Side-chain replacements in a minibinder against a DUF4304 domain-containing protein

The site on this DUF4304 domain-containing protein posed a twofold chemical problem. The exposed edge of a β-sheet offered backbone groups for hydrogen bonding, while the adjoining face presented a floor of alanine and glycine bordered by charged and polar side chains.

Target sequence: MTRYAQNTNVSSEASRNEIERTLRKFGATEFAYGWQQGHAAVGFVISGRQVRFVLHMPDPNDREFTHTPTRRTPRSPGEAEKAYEQVVRQRWRALAAVIKAKLVAVQEGIVTIEEEFLAHFVLPSGATMAQEMIPRLDAALDGQSMPALLPGRSS

Starting sequence of the 69-residue minibinder: EFKFYAKSLDGKKNPERMIKMLKNFVNFFFSLREKESSSSSSSSGSSDSSKRRKKEELEEAEKQIYKQQ

In the starting model, binder Lys3, Tyr5, Lys7 and Leu9 paired through their backbones with target Trp35, Tyr33, Phe31 and Thr29, respectively, extending the sheet. The binder's first helix laid Met21, Phe25, Phe28, Phe29 and Leu32 across the face. All structures and binding effects described here were computed, and would need to be confirmed by experiment.

1. Change: p.Lys7Trp + p.Ser8Arg. Predicted effect on the binder's hold on the target: looser. Binder Lys7 had formed a salt bridge with target Glu20 close to Arg24, while binder Ser8 had only grazed target Thr29 and Glu30. The variant could not be placed reliably, so its contacts were unknown, and neither replacement could be blamed alone. The starting design remained the running best.

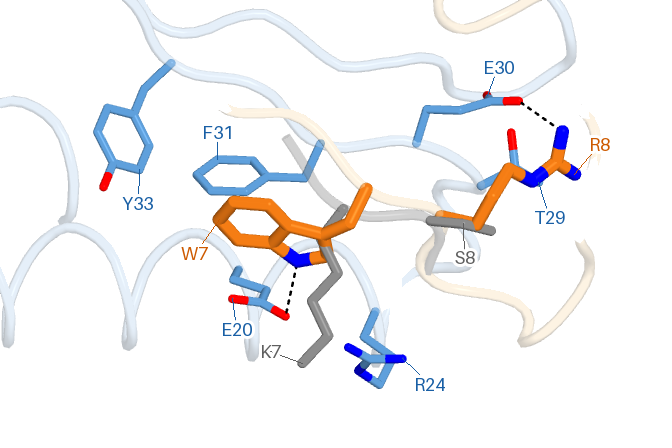
Binder p.Lys7Trp + p.Ser8Arg near target Glu20, Arg24, Thr29 and Glu30, with old side chains in gray, new ones in orange and target residues in blue. Here and below, any dashes link polar atoms that lie close in one sampled model; some don't hold up in repeat predictions, and the text doesn't count them.

2. Predicted binding to the target after p.Phe4Arg was essentially unchanged. On the binder strand, phenylalanine and arginine alike made only marginal contact with target Tyr33 and Gly34, which probably explained why a charge could stand in for an aromatic ring. The replacement was not kept.

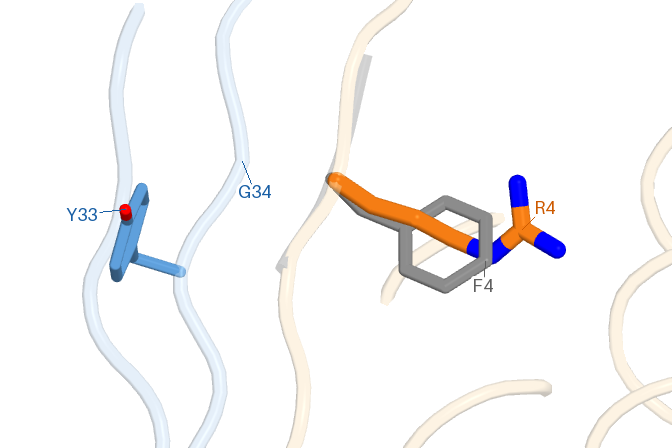
Binder p.Phe4Arg beside target Tyr33 and Gly34.

3. Under p.Phe4Arg + p.Phe29Pro, the computed affinity moved sharply downward. Binder Phe29 had rested against target Gly34, Gln36, His39, Ala40 and Ala41; the variant gave no dependable bound arrangement and was discarded. Because p.Phe4Arg alone had been tolerated, proline was the likely cause: it removed the aromatic ring and, lacking an amide hydrogen, may have disrupted the helix.

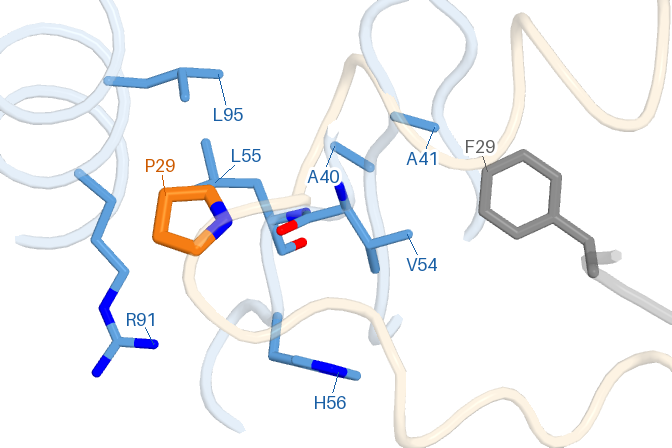
Binder p.Phe29Pro, laid onto the earlier design's pose, with target Ala40, Ala41, Val54 and His56.

4. Relative to the running best, p.Phe4Leu made the modelled interaction neither stronger nor weaker. Leucine brushed target Tyr33 and Gly34 as lightly as phenylalanine had, again suggesting that this binder side chain contributed little to the interface. Phenylalanine was retained.

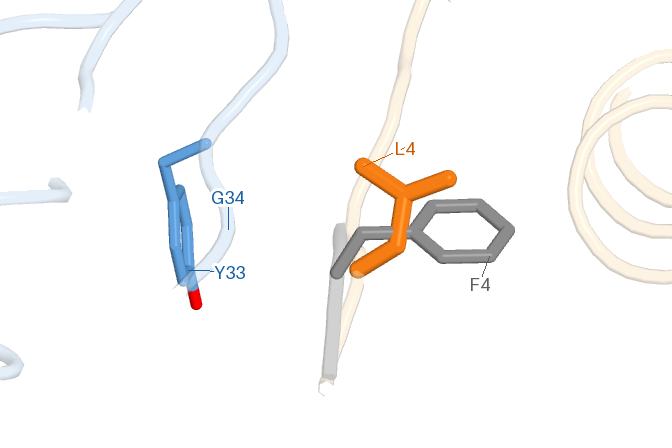
Binder p.Phe4Leu beside target Tyr33 and Gly34.

5. Change: p.Leu9Val + p.Arg33Tyr. Expected effect on the binder's hold: looser. Binder Leu9 had nestled between the target helix (Glu20, Leu23, Arg24) and the stretch from Ala28 to Phe31, and binder Arg33 had hydrogen-bonded to target Gln36. No trustworthy placement emerged, and the pair was dropped. Valine may have been too short for that recess, but the two replacements were not separated.

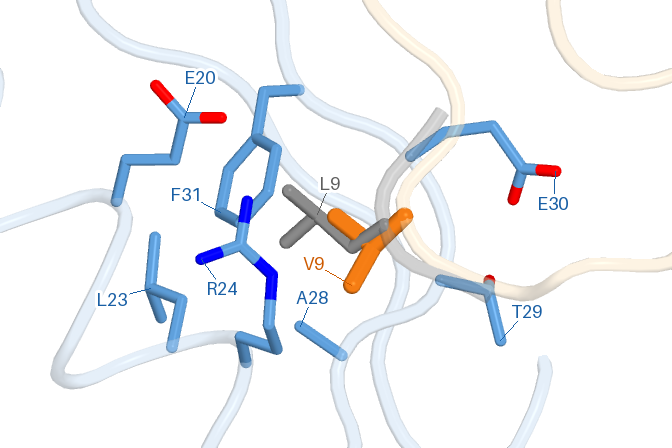
Binder p.Leu9Val among target Glu20, Leu23, Arg24 and Phe31.

6. Binding after p.Phe29Asn was predicted to be reduced. Of the target patch formed by Gly34, Gln36, His39, Ala40 and Ala41, asparagine reached only Gln36. Hydrogen bonds from binder Tyr5 to target Glu20 and from binder Arg33 to target Gln36 also disappeared. A small polar amide apparently could not cover this shallow surface as a broad nonpolar ring did, and phenylalanine stayed.

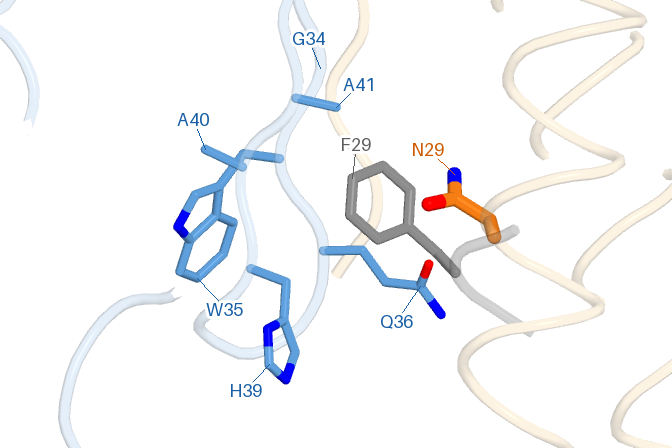
Binder p.Phe29Asn with target Gly34, Gln36, His39, Ala40 and Ala41.

7. Under p.Asp10Thr + p.Met21Ile, the predicted affinity did not move appreciably. Binder Thr10 kept the contact with target Thr29 while removing a negative charge near target Glu30. Binder Ile21 still met target Glu30 and Gln50, but exchanged Gly43 and Phe44 for Val45. The effects may have been small or may have cancelled; neither replacement was adopted at this step.

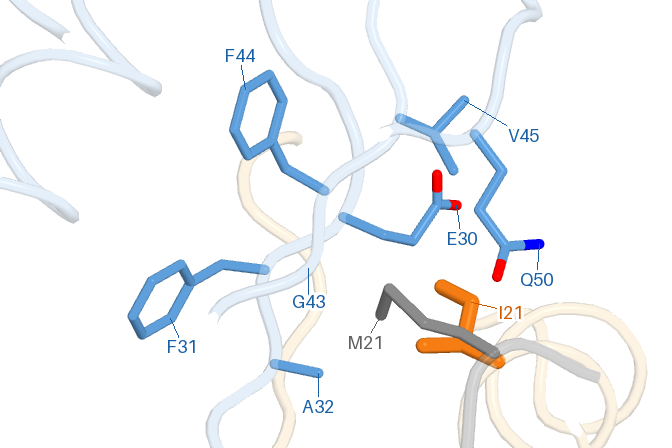
Binder p.Met21Ile with target Glu30, Gly43, Phe44, Val45 and Gln50.

8. Relative to the running best, p.Lys7Gly left the computed interaction about as strong. The backbone hydrogen bond to target Phe31 survived, whereas the salt bridge to target Glu20 vanished along with the close approach to the like charge of Arg24. Attraction and repulsion had perhaps roughly balanced for the lysine. Glycine was not carried forward.

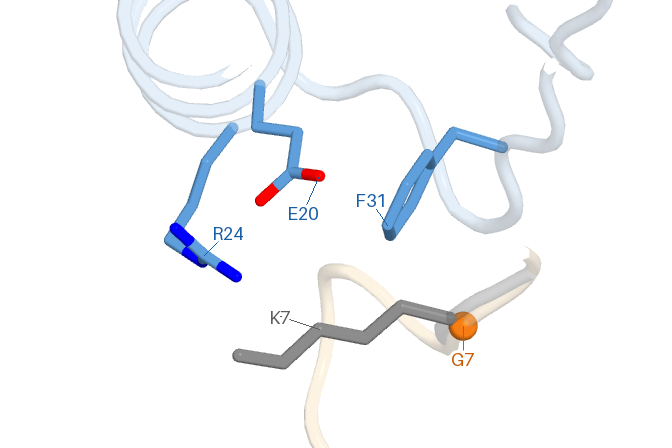
Binder p.Lys7Gly with target Glu20, Arg24 and Phe31.

9. Change: p.Phe2Leu. Predicted effect on the binder's hold: neither tighter nor looser. Binder Phe2, just ahead of the strand, had skimmed target Gly34, Trp35 and Gln36, and leucine skimmed the latter two. Little contact seemed to be at stake, and the running best stood.

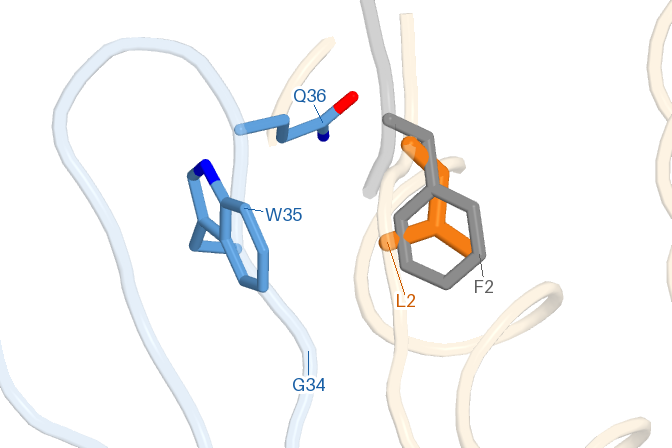
Binder p.Phe2Leu near target Gly34, Trp35 and Gln36.

10. Modelled binding after p.Leu9Trp was about the same. Tryptophan preserved the backbone bond to target Thr29 and most of leucine's packing, including that against target Leu23 and Phe31. Binder Ser8 gained hydrogen bonds to target Thr29 and Glu30, while binder Lys7 lost its salt bridge. The recess appeared to accept a larger hydrophobic group without net benefit, and leucine was kept.

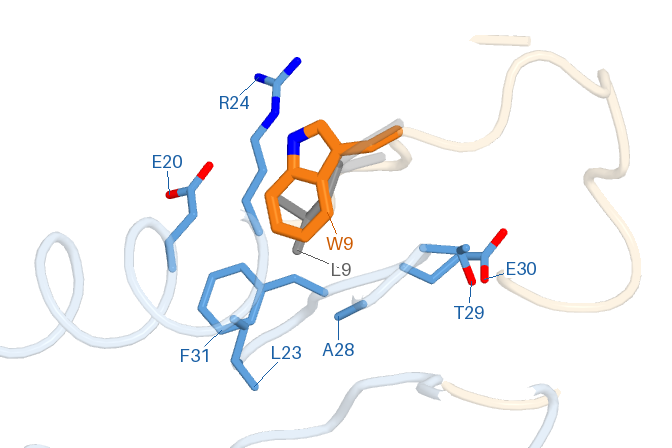
Binder p.Leu9Trp among target Leu23, Arg24, Thr29 and Phe31.

11. Under p.Phe25Met, the predicted affinity moved upward. In the binder's first helix, phenylalanine had covered target Ala32 to Gly34, Ala41 to Gly43, and Arg52; methionine touched only Ala32, Tyr33 and Ala41. Elsewhere, binder Phe2 and Tyr5 gained packing against target Gly34 and Glu20, respectively, and binder Glu57 hydrogen-bonded to target Gln36. A slimmer, flexible side chain may have let the binder settle more comfortably against the sheet. This variant became the running best.

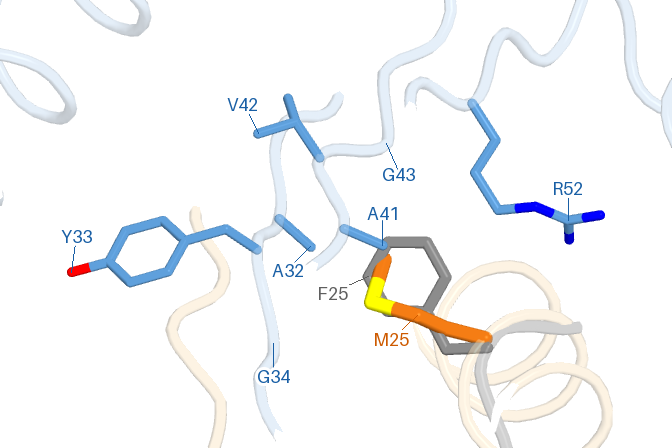
Binder p.Phe25Met over target Ala32, Tyr33, Gly34, Ala41 and Gly43.

12. Relative to the running best, p.Met18Leu made the expected interaction neither stronger nor weaker. Both side chains leaned on target Glu30, consistent with a conservative exchange between similarly sized nonpolar groups. A new contact between binder Ala6 and target Ala32 brought no evident advantage, and methionine stayed.

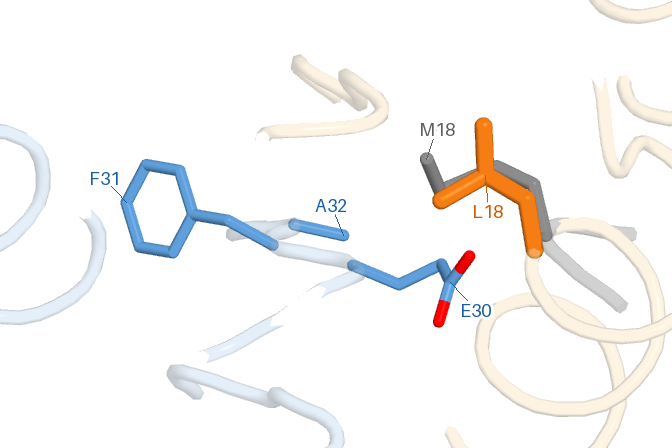
Binder p.Met18Leu with target Glu30, Phe31 and Ala32.

13. Change: p.Met25Tyr. Computed effect on the binder's hold: looser. Tyrosine hydrogen-bonded to the backbone of target Ala32 and Gly43, but binder Phe2 and Lys3 lost their packing against target Gly34 and Trp35, and binder Tyr5 lost its hydrogen bond to target Glu20. Both aromatic residues had now fared worse than methionine, suggesting that a rigid ring fitted less well here; burying a hydroxyl may have added a cost. Methionine was retained.

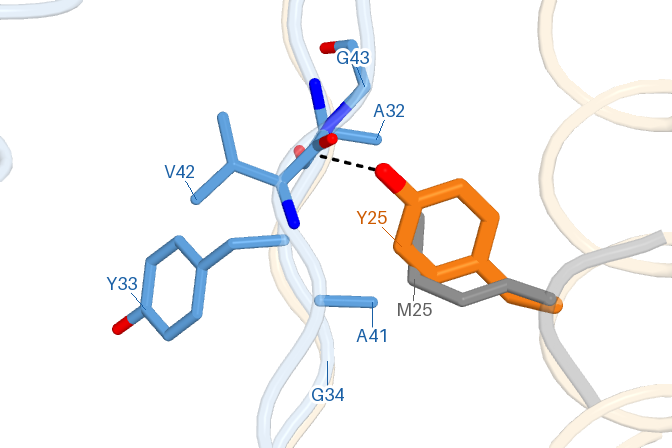
Binder p.Met25Tyr over target Ala32, Tyr33, Ala41 and Gly43.

14. Predicted binding after p.Phe30Tyr was improved. Binder Phe30, in the first helix, had made no persistent target contact, and tyrosine only just reached target Gln36. Binder Leu32 gained contact with target His56, while the salt bridge of binder Lys7 and the hydrogen bond of binder Arg33 were lost. These contacts did not readily explain the gain. The replacement joined p.Phe25Met in the running best.

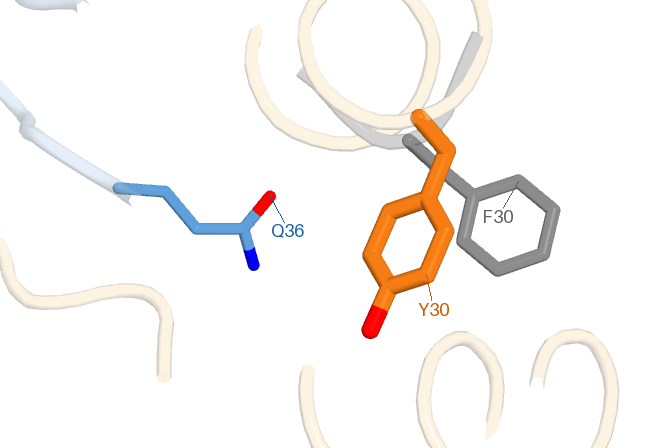
Binder p.Phe30Tyr near target Gln36.

15. Under p.Asp10Thr, the modelled affinity stayed level. Threonine in this binder loop lay against target Thr29 just as aspartate had. Binder Arg17 gained a hydrogen bond to that same target residue, while binder Lys3 lost its packing against target Trp35, possibly an even trade. The replacement was set aside.

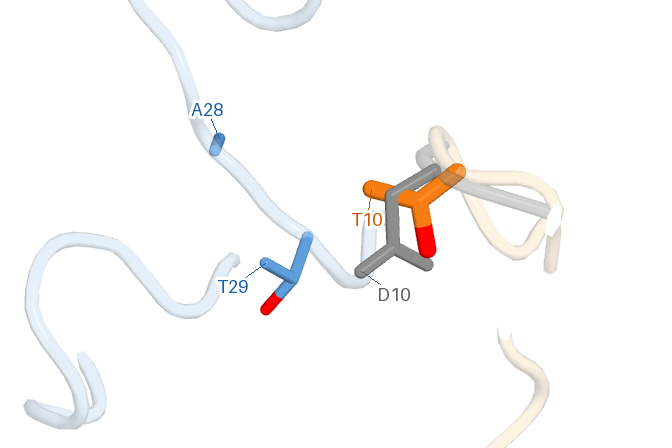
Binder p.Asp10Thr beside target Ala28 and Thr29.

16. Relative to the running best, p.Met21Ile + p.Ala61Val made the predicted interaction stronger. Binder Ile21 kept contact with target Glu30, Gly43 and Gln50 but gave up Phe31 and Phe44, and neighbouring binder Leu22 now reached target Ala32. Position 61, in the binder's second helix, had no lasting target contact before or after. Repacking at the interface or within the binder could have been responsible, but neither replacement was tested alone, and isoleucine had brought no gain in the different setting of step 7. Both were carried forward.

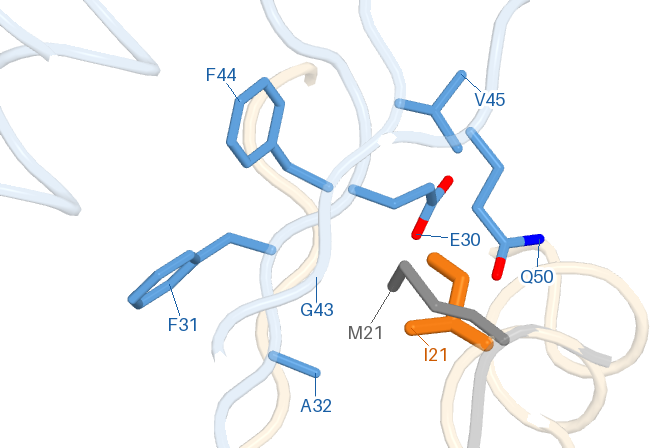
Binder p.Met21Ile with target Glu30, Ala32, Gly43 and Gln50.

17. Change: p.Asp10Thr, on the updated running best. Expected effect on the binder's hold: neither tighter nor looser. Contact with target Thr29 persisted and nothing shifted elsewhere, supporting the inference that the charge at this position mattered little. Aspartate remained.

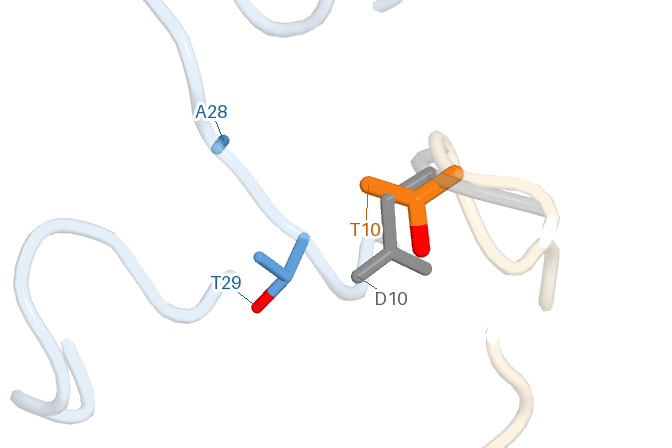
Binder p.Asp10Thr with target Ala28 and Thr29.

18. Computed binding after p.Glu1Tyr + p.Leu9Tyr was reduced. Binder position 1 stayed at the fringe of target Trp35 and Gln36. Binder Tyr9 gained a hydrogen bond to target Glu20 but lost leucine's contacts with target Leu23 and Ala28, and binder Leu22 parted from target Ala32. Since the larger tryptophan had been tolerated, lost nonpolar packing was a likelier reason than bulk, although an effect of p.Glu1Tyr could not be excluded. The pair was rejected.

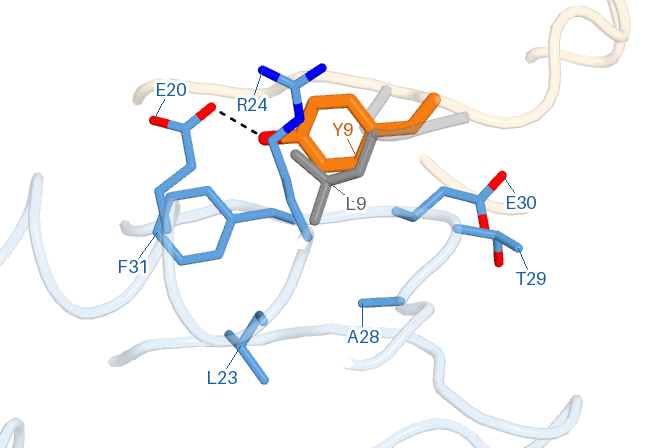
Binder p.Leu9Tyr among target Glu20, Leu23, Ala28 and Phe31.

19. Under p.Lys3His, the predicted affinity did not move noticeably. Histidine reproduced both the backbone hydrogen bond and the packing that lysine had made with target Trp35, so this strand position seemed not to depend on lysine's charge. An added hydrogen bond from binder Arg33 to target Gln37 made no evident difference, and lysine was kept.

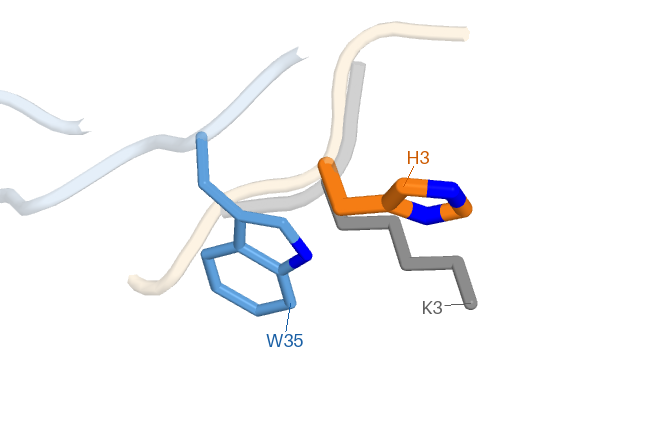
Binder p.Lys3His beside target Trp35.

The best design overall was that of step 16, carrying p.Met21Ile + p.Phe25Met + p.Phe30Tyr + p.Ala61Val. It was predicted to bind far better than the starting design, and its interface was modelled with confidence.

Final sequence: EFKFYAKSLDGKKNPERMIKILKNMVNFFYSLREKESSSSSSSSGSSDSSKRRKKEELEEVEKQIYKQQ

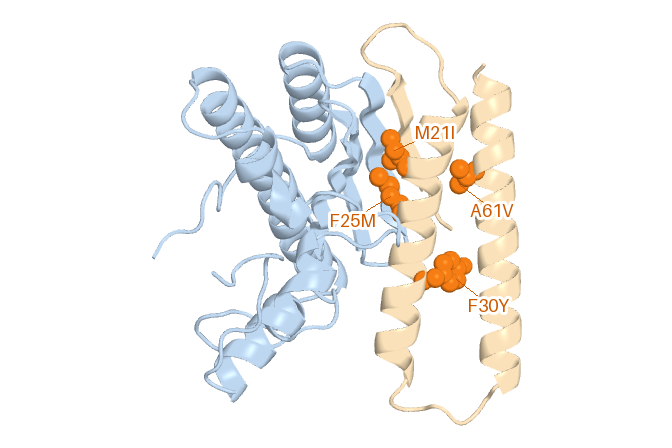
The whole final complex, with the target in pale blue, the binder in pale orange and the side chains that differ from the start as orange spheres.

Along the target's sheet edge, the predictions favored a binder that paired through the backbone at positions 3, 5, 7 and 9, with binder Tyr5 lying against target Phe31 and Tyr33 and hydrogen-bonding to Glu20. Binder positions 2, 3, 4, 7 and 10 tolerated the single replacements tried. Position 9 appeared to need a hydrophobic side chain able to reach target Leu23 and Ala28, as leucine and tryptophan did.

On the sheet face, the predictions favored nonpolar helix side chains matched to the available space: flexible methionine at binder position 25, over target Ala32 and Ala41, and a broad phenylalanine at position 29. Binder Ile21, Leu22, Phe28 and Leu32 extended this patch, and binder Arg17, Asn24 and Arg33 made polar contacts around it with target Glu30, Gln50 and Gln36, respectively. Binder Tyr30 and the combination of Ile21 with Val61 were also favored, for less clear reasons. The predictions argued against phenylalanine or tyrosine at position 25 and against asparagine or proline at 29; tryptophan at 7 and valine or tyrosine at 9 were suspect, though seen only in pairs. New hydrogen bonds did not improve predicted binding in the variants that made them through tyrosine at 9 or 25 while giving up existing packing.